Q: The target is 4-hydroxybenzoyl-CoA thioesterase from Pseudomonadota: MSDINDINPAPASAADARSEERRVRSSTQATQQPSERATKPPRGTSIEWVVPFHDLDPMDICWHGNYVRYFEHARTALLQLIDYDYPQMRDSGYAWPVIELNIRYAKPLVYQQRIGICAEIVEWENRLKIRYEIRDAATGTRLTRGYTVQVAVDMQSREMCFLSPPILFEKLGEPLPC

The starting design is a 74-residue minibinder: MSRPLRELLEKARAEPNYNEPLKFSREMLETVSAADAREFLEAVRAARFANPELKRVVLRGAKWLLEVAERREQ

Where do they meet?

A: The site centers on the target's loop from Glu159 to Pro166. A binder loop runs alongside it, with Leu22 and Phe24 hydrogen-bonding backbone to backbone with target Phe162 and Met160. The binder's third helix covers target Leu163 and reaches Glu125, Ile99 and the tail at Pro177 and Cys178. Throughout, residues numbered up to 74 are the binder's, and higher numbers are the target's.

All structures and outcomes here are computed, so experiments might show something different. Each trial is made on, and compared with, the best design so far, called the template.

Q: What does Pro21Tyr/Arg26Gly/Glu53Trp do?

A: It is predicted to destabilize the complex. In the binder loop, Pro21 nestles against target Tyr94, Cys161 and Pro165, whereas tyrosine finds no lasting partner. Gly26 gives up most of the arginine's contact with Met160, and Trp53 on helix 3 meets the same tail residues as glutamate. Lost loop packing is a plausible cause, though the edits are not tested separately.

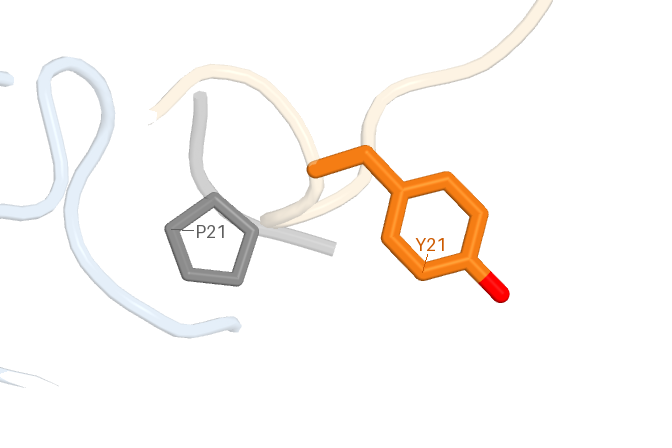
Pro21Tyr is shown with the old binder laid onto the new pose, old side chain gray and new orange, with no target residue (blue in close-ups) near enough to draw. Only one of the repeated predictions is pictured each time, with dashes for its possible hydrogen bonds; the text follows the consensus of the predictions, so the two can differ.

Q: And Lys23Gly/Glu53Gln?

A: The modelled interaction gets weaker. Lys23 in the loop forms a salt bridge with target Asp154 and lies along Glu159 and Cys161. Glycine loses the bridge and only grazes that surface, while Gln53 keeps the tail contacts. Binder Phe24 and Arg26 also stop packing against Met160, so glycine may loosen the loop as well as remove a charge.

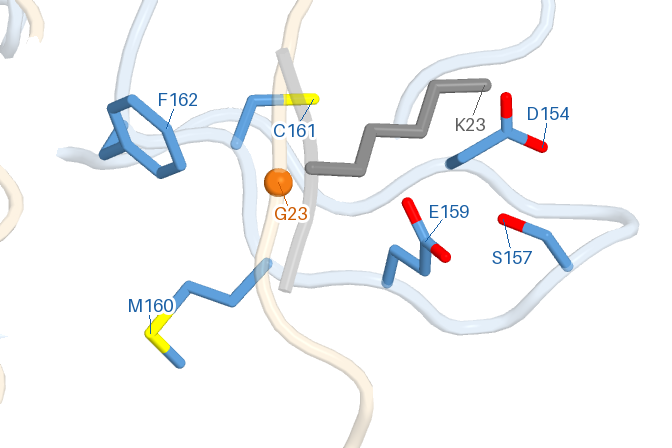
Lys23Gly is shown with target Asp154, Ser157 and Glu159 through Phe162.

Q: How does Leu65Tyr fare?

A: It comes out ahead in the prediction and becomes the template. Neither side chain at this helix 3 position holds a steady contact with the target, and binder Tyr18 loses its contact with Leu176. The contacts do not explain the gain.

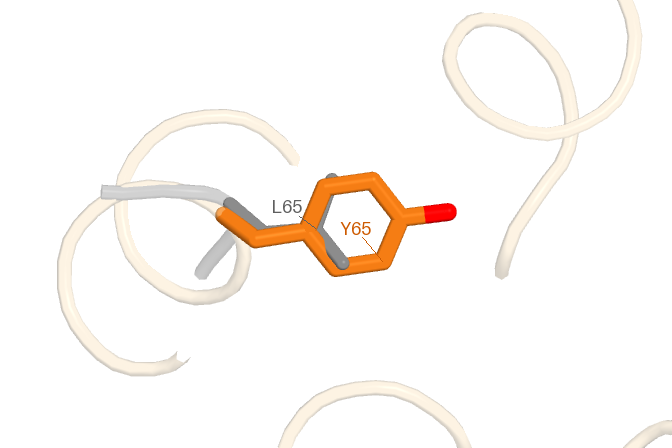
Leu65Tyr is shown with no target residue near enough to draw.

Q: What about Gly61Ile, on the same helix?

A: The design is predicted to bind far more weakly. Gly61 just brushes target Asn126 and Phe162, and isoleucine presses against both. Meanwhile binder Val57 loses its backbone hydrogen bond to Asn126, and Val58 leaves Leu163. Glycine probably lets the helix sit close, where a branched side chain acts as a wedge.

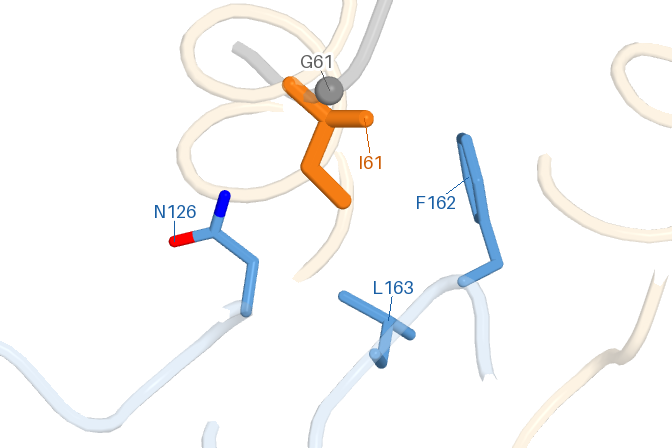
Gly61Ile is shown beside target Asn126, Phe162 and Leu163.

Q: What happens with Lys23Phe/Arg60Glu/Ala62Val?

A: This is computed to be strongly unfavorable. Phe23 still lies against Glu159 and Cys161 but cannot form lysine's salt bridge with Asp154. On helix 3, Arg60 pairs with target Glu125 in the template, and glutamate breaks that pair. Val62 makes fuller contact with Phe162 than alanine does, while binder Leu8 and Phe40 lose theirs. Removing positive charge from an acidic surface likely hurts, and crowding at Phe162 may add to the cost.

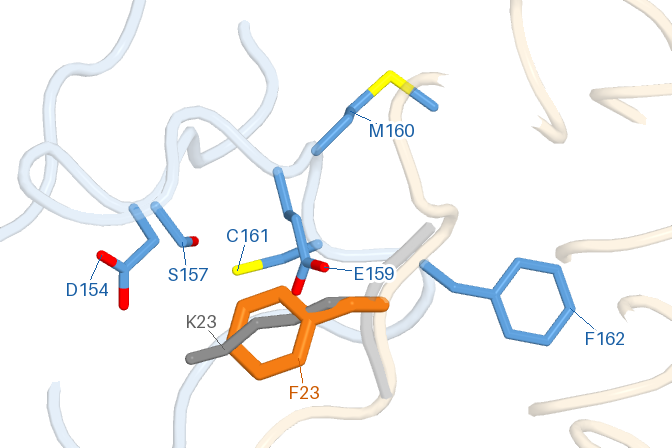
Lys23Phe is shown with target Asp154, Ser157 and Glu159 through Phe162.

Q: And Tyr18Thr/Pro21Val/Val58Trp?

A: It comes out far behind in the prediction. Tyr18 in the loop hydrogen-bonds to the backbone of target Ser164 and rests on Leu163, Pro166 and Pro177. The shorter threonine holds none of these, and Val21 loses proline's seat by Tyr94. On helix 3, Trp58 keeps valine's contact with Phe162 but not with Leu163. The loop seems to lose its anchoring, though no single edit can take the blame.

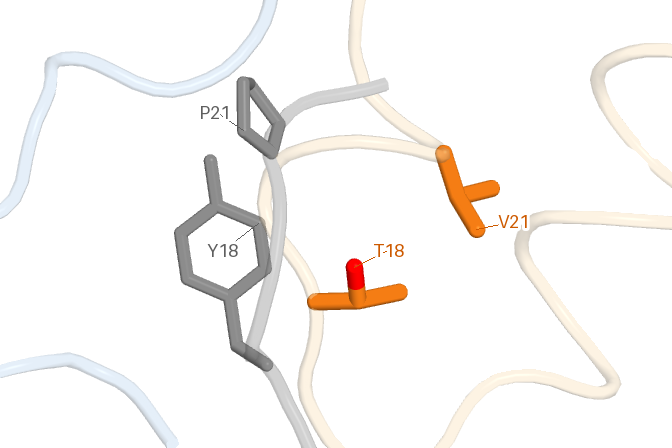
Tyr18Thr/Pro21Val is shown with the old binder laid onto the new pose and no target residue within drawing range.

Q: What is the result of Leu54Val/Val57Leu?

A: The pair is predicted to destabilize the complex. Both sit on helix 3, where Leu54 reaches target Leu163 and the shorter valine does not. Leu57 keeps valine's contacts with Glu125, Asn126, Leu163 and Pro177. Nearby, binder Asn51 loses a hydrogen bond to the Pro177 backbone, so a poorer fit at the start of the helix may be responsible.

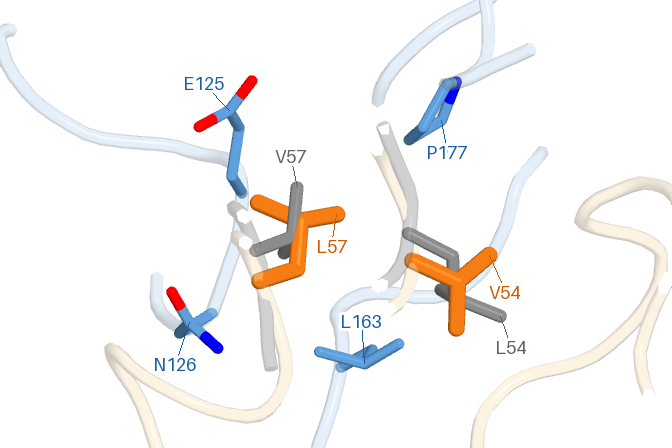
Leu54Val/Val57Leu is shown with target Glu125, Asn126, Leu163 and Pro177.

Q: What does Asn51Val do by itself?

A: The modelled interaction gets weaker. In the loop just before helix 3, valine still touches target Cys178 but has no side-chain amide to hydrogen-bond with the Pro177 backbone. Binder Glu53 also slips off Cys178, and Leu54 off Leu163. This suggests that asparagine helps position the helix against the target's tail.

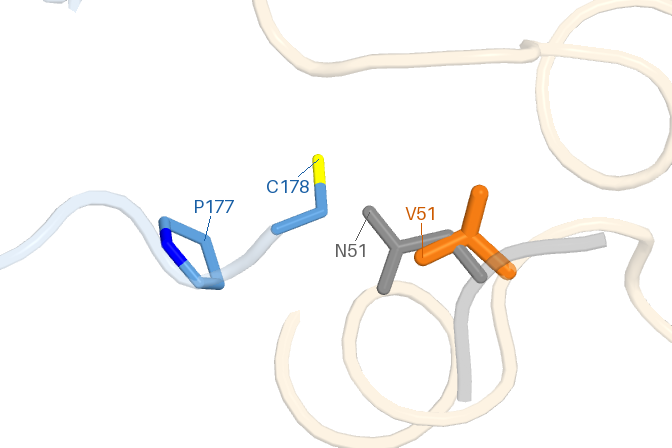
Asn51Val is shown next to target Pro177 and Cys178.

Q: How about Asn19Pro/Pro21Ile?

A: This design is predicted to bind more tightly, and both edits enter the template. Asn19 only skims target Pro166, whereas Pro19 settles on Leu163. Ile21 loses proline's contacts with Tyr94, Cys161 and Pro165, and elsewhere binder Tyr65 now reaches Met160. Proline restricts the backbone, so Pro19 may shape the loop well enough to outweigh the loss at 21.

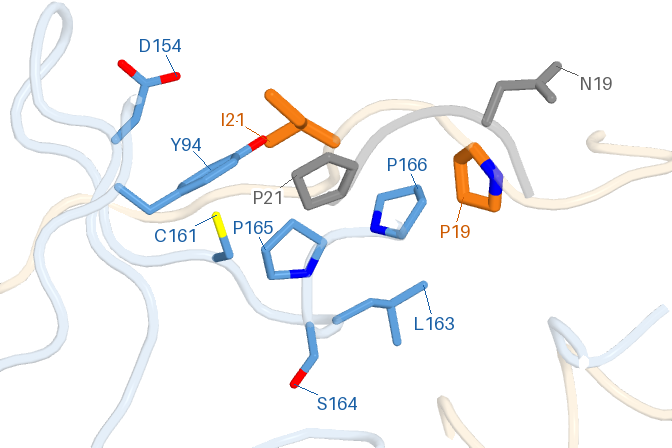
Asn19Pro/Pro21Ile is shown with target residues including Tyr94, Cys161, Leu163, Pro165 and Pro166.

Q: And Val57Ile/Trp64Leu?

A: It is computed to be unfavorable. Ile57 keeps the same partners as valine. Farther along helix 3, Trp64 spreads its broad ring over target Ile99, Arg127, Val151 and Met160, while leucine retains only Arg127. The salt bridge from binder Arg71 to Glu100 also disappears. Uncovering that largely hydrophobic patch is the likelier cause.

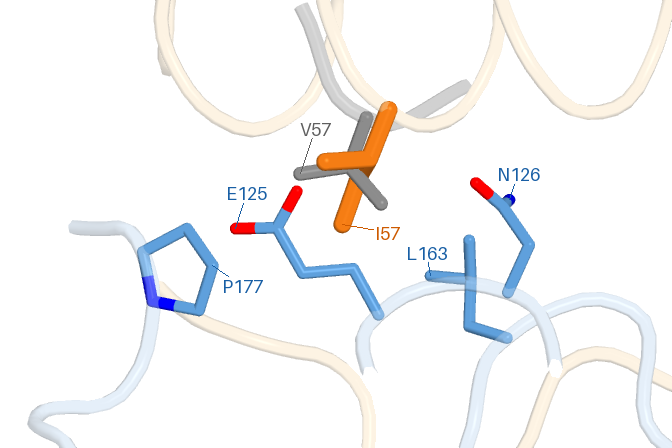
Val57Ile is shown with target Glu125, Asn126, Leu163 and Pro177.

Q: What follows from the reversal Pro19Asn?

A: The modelled interaction gets much weaker, so Pro19 stays. Asparagine loses the contact with target Leu163, and the effect spreads along the binder loop: Leu22 loses its backbone hydrogen bond with Phe162, and Lys23 its salt bridge with Asp154. This trial isolates the value of Pro19, at least alongside Ile21, and supports the idea that it holds the loop in register.

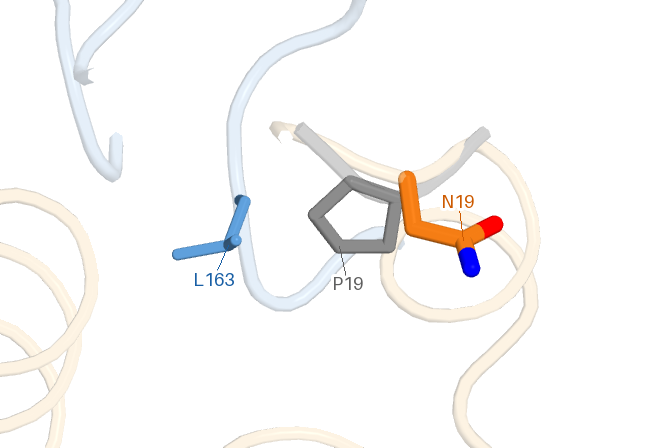
Pro19Asn is shown beside target Leu163.

Q: What does Ile21Pro/Phe24Val/Ser25Pro give?

A: It is predicted to stabilize the complex, and all three edits are carried forward. Where isoleucine has no steady partner, Pro21 fits against target Tyr94, Cys161, Pro165 and Pro166. Val24 keeps the backbone hydrogen bond with Met160 and leans on that residue, where phenylalanine leans on Phe162. Position 25 stays at the margin, skimming Met160 instead of Glu159. Restored packing at 21 and a stiffer loop are plausible reasons, but their shares are unknown.

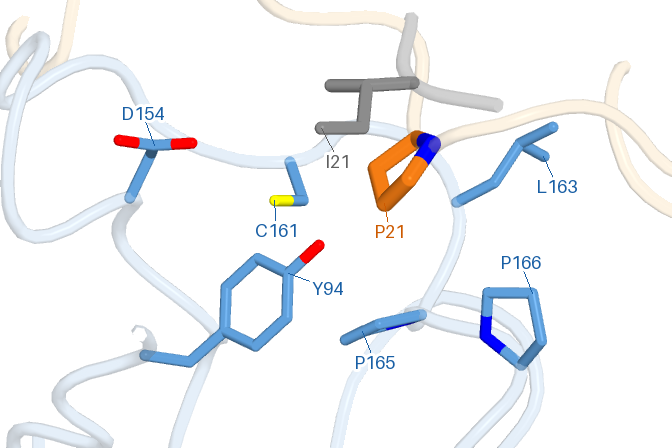
Ile21Pro is shown with target Tyr94, Asp154, Cys161, Leu163, Pro165 and Pro166.

Q: How does Arg56His compare?

A: It comes out about level in the prediction, so the template keeps Arg56. Histidine gives up a salt bridge from helix 3 to target Glu125, while binder Gly61 and Trp64 pick up contacts with Asn126. The bridge may be dispensable because Arg60 also pairs with Glu125.

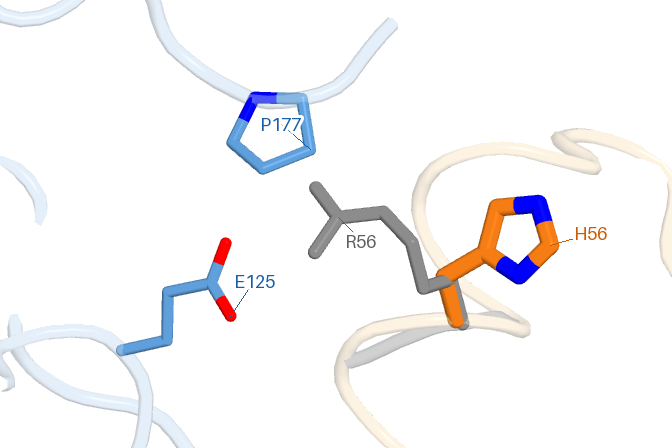
Arg56His is shown with target Glu125 and Pro177.

Q: And Arg26Phe/Val57Leu?

A: Predicted binding is essentially unchanged, and neither edit is kept. In the loop, Phe26 adds target Pro97 and Ile99 to arginine's contact with Val153, and Leu57 again matches valine's partners. However, binder Pro19 loses Leu163, Pro21 loses Pro166, and Leu29 loses Met160. The gains and losses may cancel.

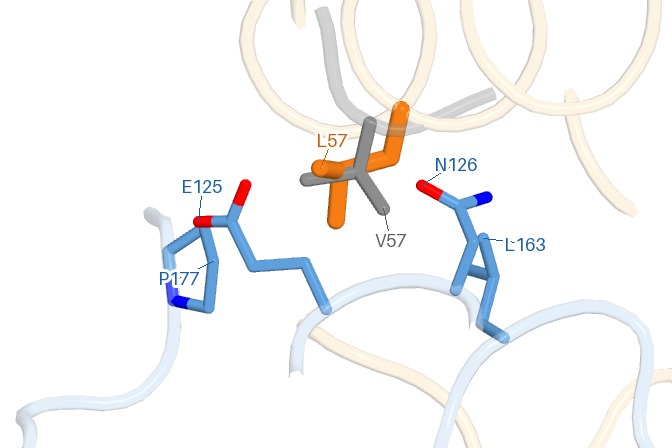
Val57Leu is shown with target Glu125, Asn126, Leu163 and Pro177.

Q: What about Lys23Arg/Pro25Asp/Arg60Lys?

A: The set is computed to be roughly neutral, leaving the template as it is. Arg23 preserves the salt bridge with target Asp154, and Lys60 the one with Glu125, suggesting that charge matters more than which basic residue supplies it. Asp25 replaces a marginal proline contact with a negative charge near Glu159, with no net penalty evident in this combination.

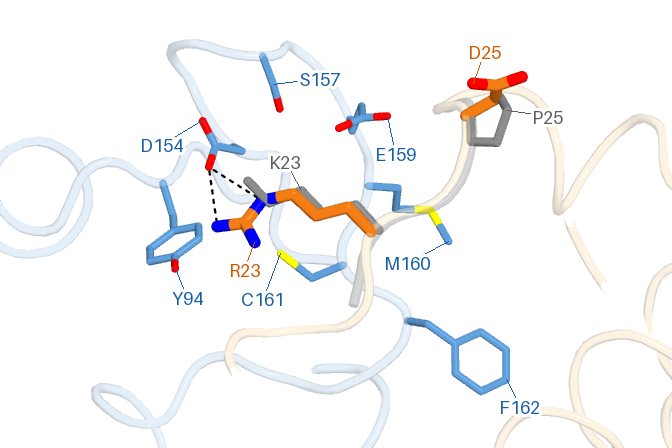
Lys23Arg/Pro25Asp is shown with target residues including Asp154, Glu159, Met160 and Cys161.

Q: What happens with Tyr18Leu/Trp64Gln?

A: The design is predicted to bind more weakly. Tyr18 lies among target Leu163, Pro166, Phe169, Leu176 and Pro177 and hydrogen-bonds to the Ser164 backbone, whereas leucine merely brushes Leu163 and Cys178. Gln64 keeps Arg127 and gains a hydrogen bond to Glu123, but leaves Ile99 and Val151. Both edits remove a large ring from a hydrophobic surface, and either could account for the decline.

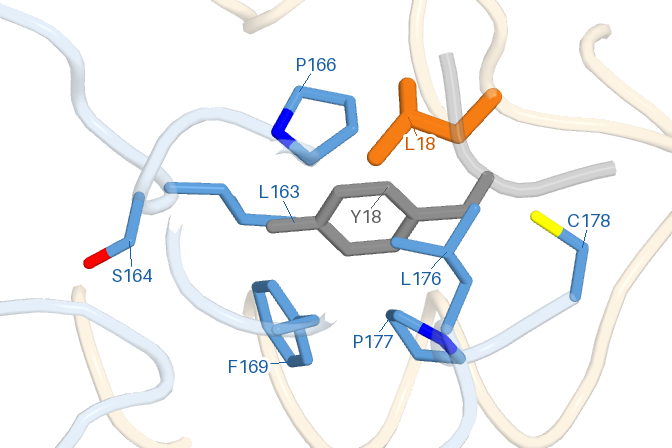
Tyr18Leu is shown with target Leu163, Ser164, Pro166, Phe169 and Leu176 through Cys178.

Q: And Arg26Leu/Glu53Asp?

A: The modelled interaction stays about as strong, and the template is unchanged. Leu26 touches target Val153 as arginine does, and Asp53 rests on Pro177 and Cys178 as glutamate does. Neither original residue forms a salt bridge with the target, which may explain the tolerance.

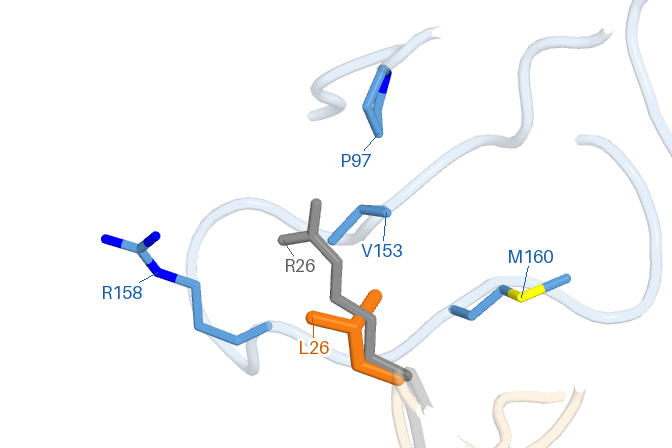
Arg26Leu is shown with target Pro97, Val153, Arg158 and Met160.

Q: Which design is best overall?

A: The one carrying Asn19Pro/Phe24Val/Ser25Pro/Leu65Tyr, which comes out far ahead of the start in the prediction: MSRPLRELLEKARAEPNYPEPLKVPREMLETVSAADAREFLEAVRAARFANPELKRVVLRGAKWYLEVAERREQ

Its interface is modelled with confidence. Pro21 is present as it is at the start, and Tyr65 now rests against target Met160 and Phe162.

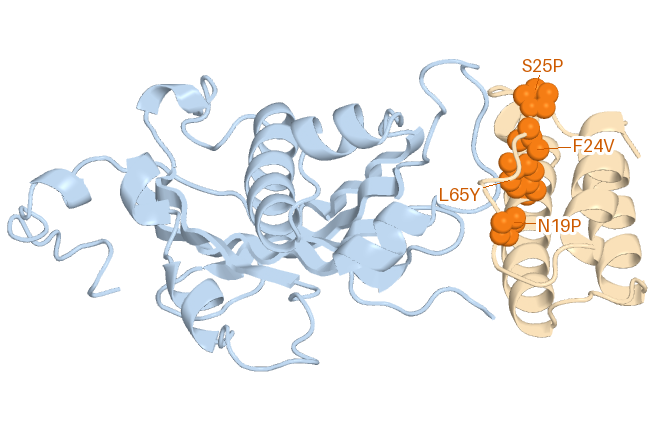
The whole final complex is shown with the target pale blue, the binder pale orange and the side chains that differ from the start as orange spheres.

Q: So what does this target want from a binder?

A: The predictions favor a well-ordered loop that pairs its backbone with target Met160 and Phe162 through positions 24 and 22. Around that pairing, they favor tyrosine at 18 for its ring and hydroxyl, prolines at 19 and 21, and a positive charge at 23 facing Asp154.

Along helix 3, they favor Asn51 just before its start, hydrophobic side chains at 54 and 57 over Leu163, a basic residue at 60 near Glu125, glycine at 61, tryptophan at 64 over Ile99 and Val151, and tyrosine at 65. Single edits support the choices at 19, 51, 61 and 65, while the rest are inferred from combined edits and contacts. Positions 25, 26, 53 and 56 appear more tolerant.

The predictions argue against adding bulk at 61, shrinking the aromatics at 18 and 64, and stripping the positive charges at 23 and 60. An added contact seems to help only if the loop and helix stay seated around it.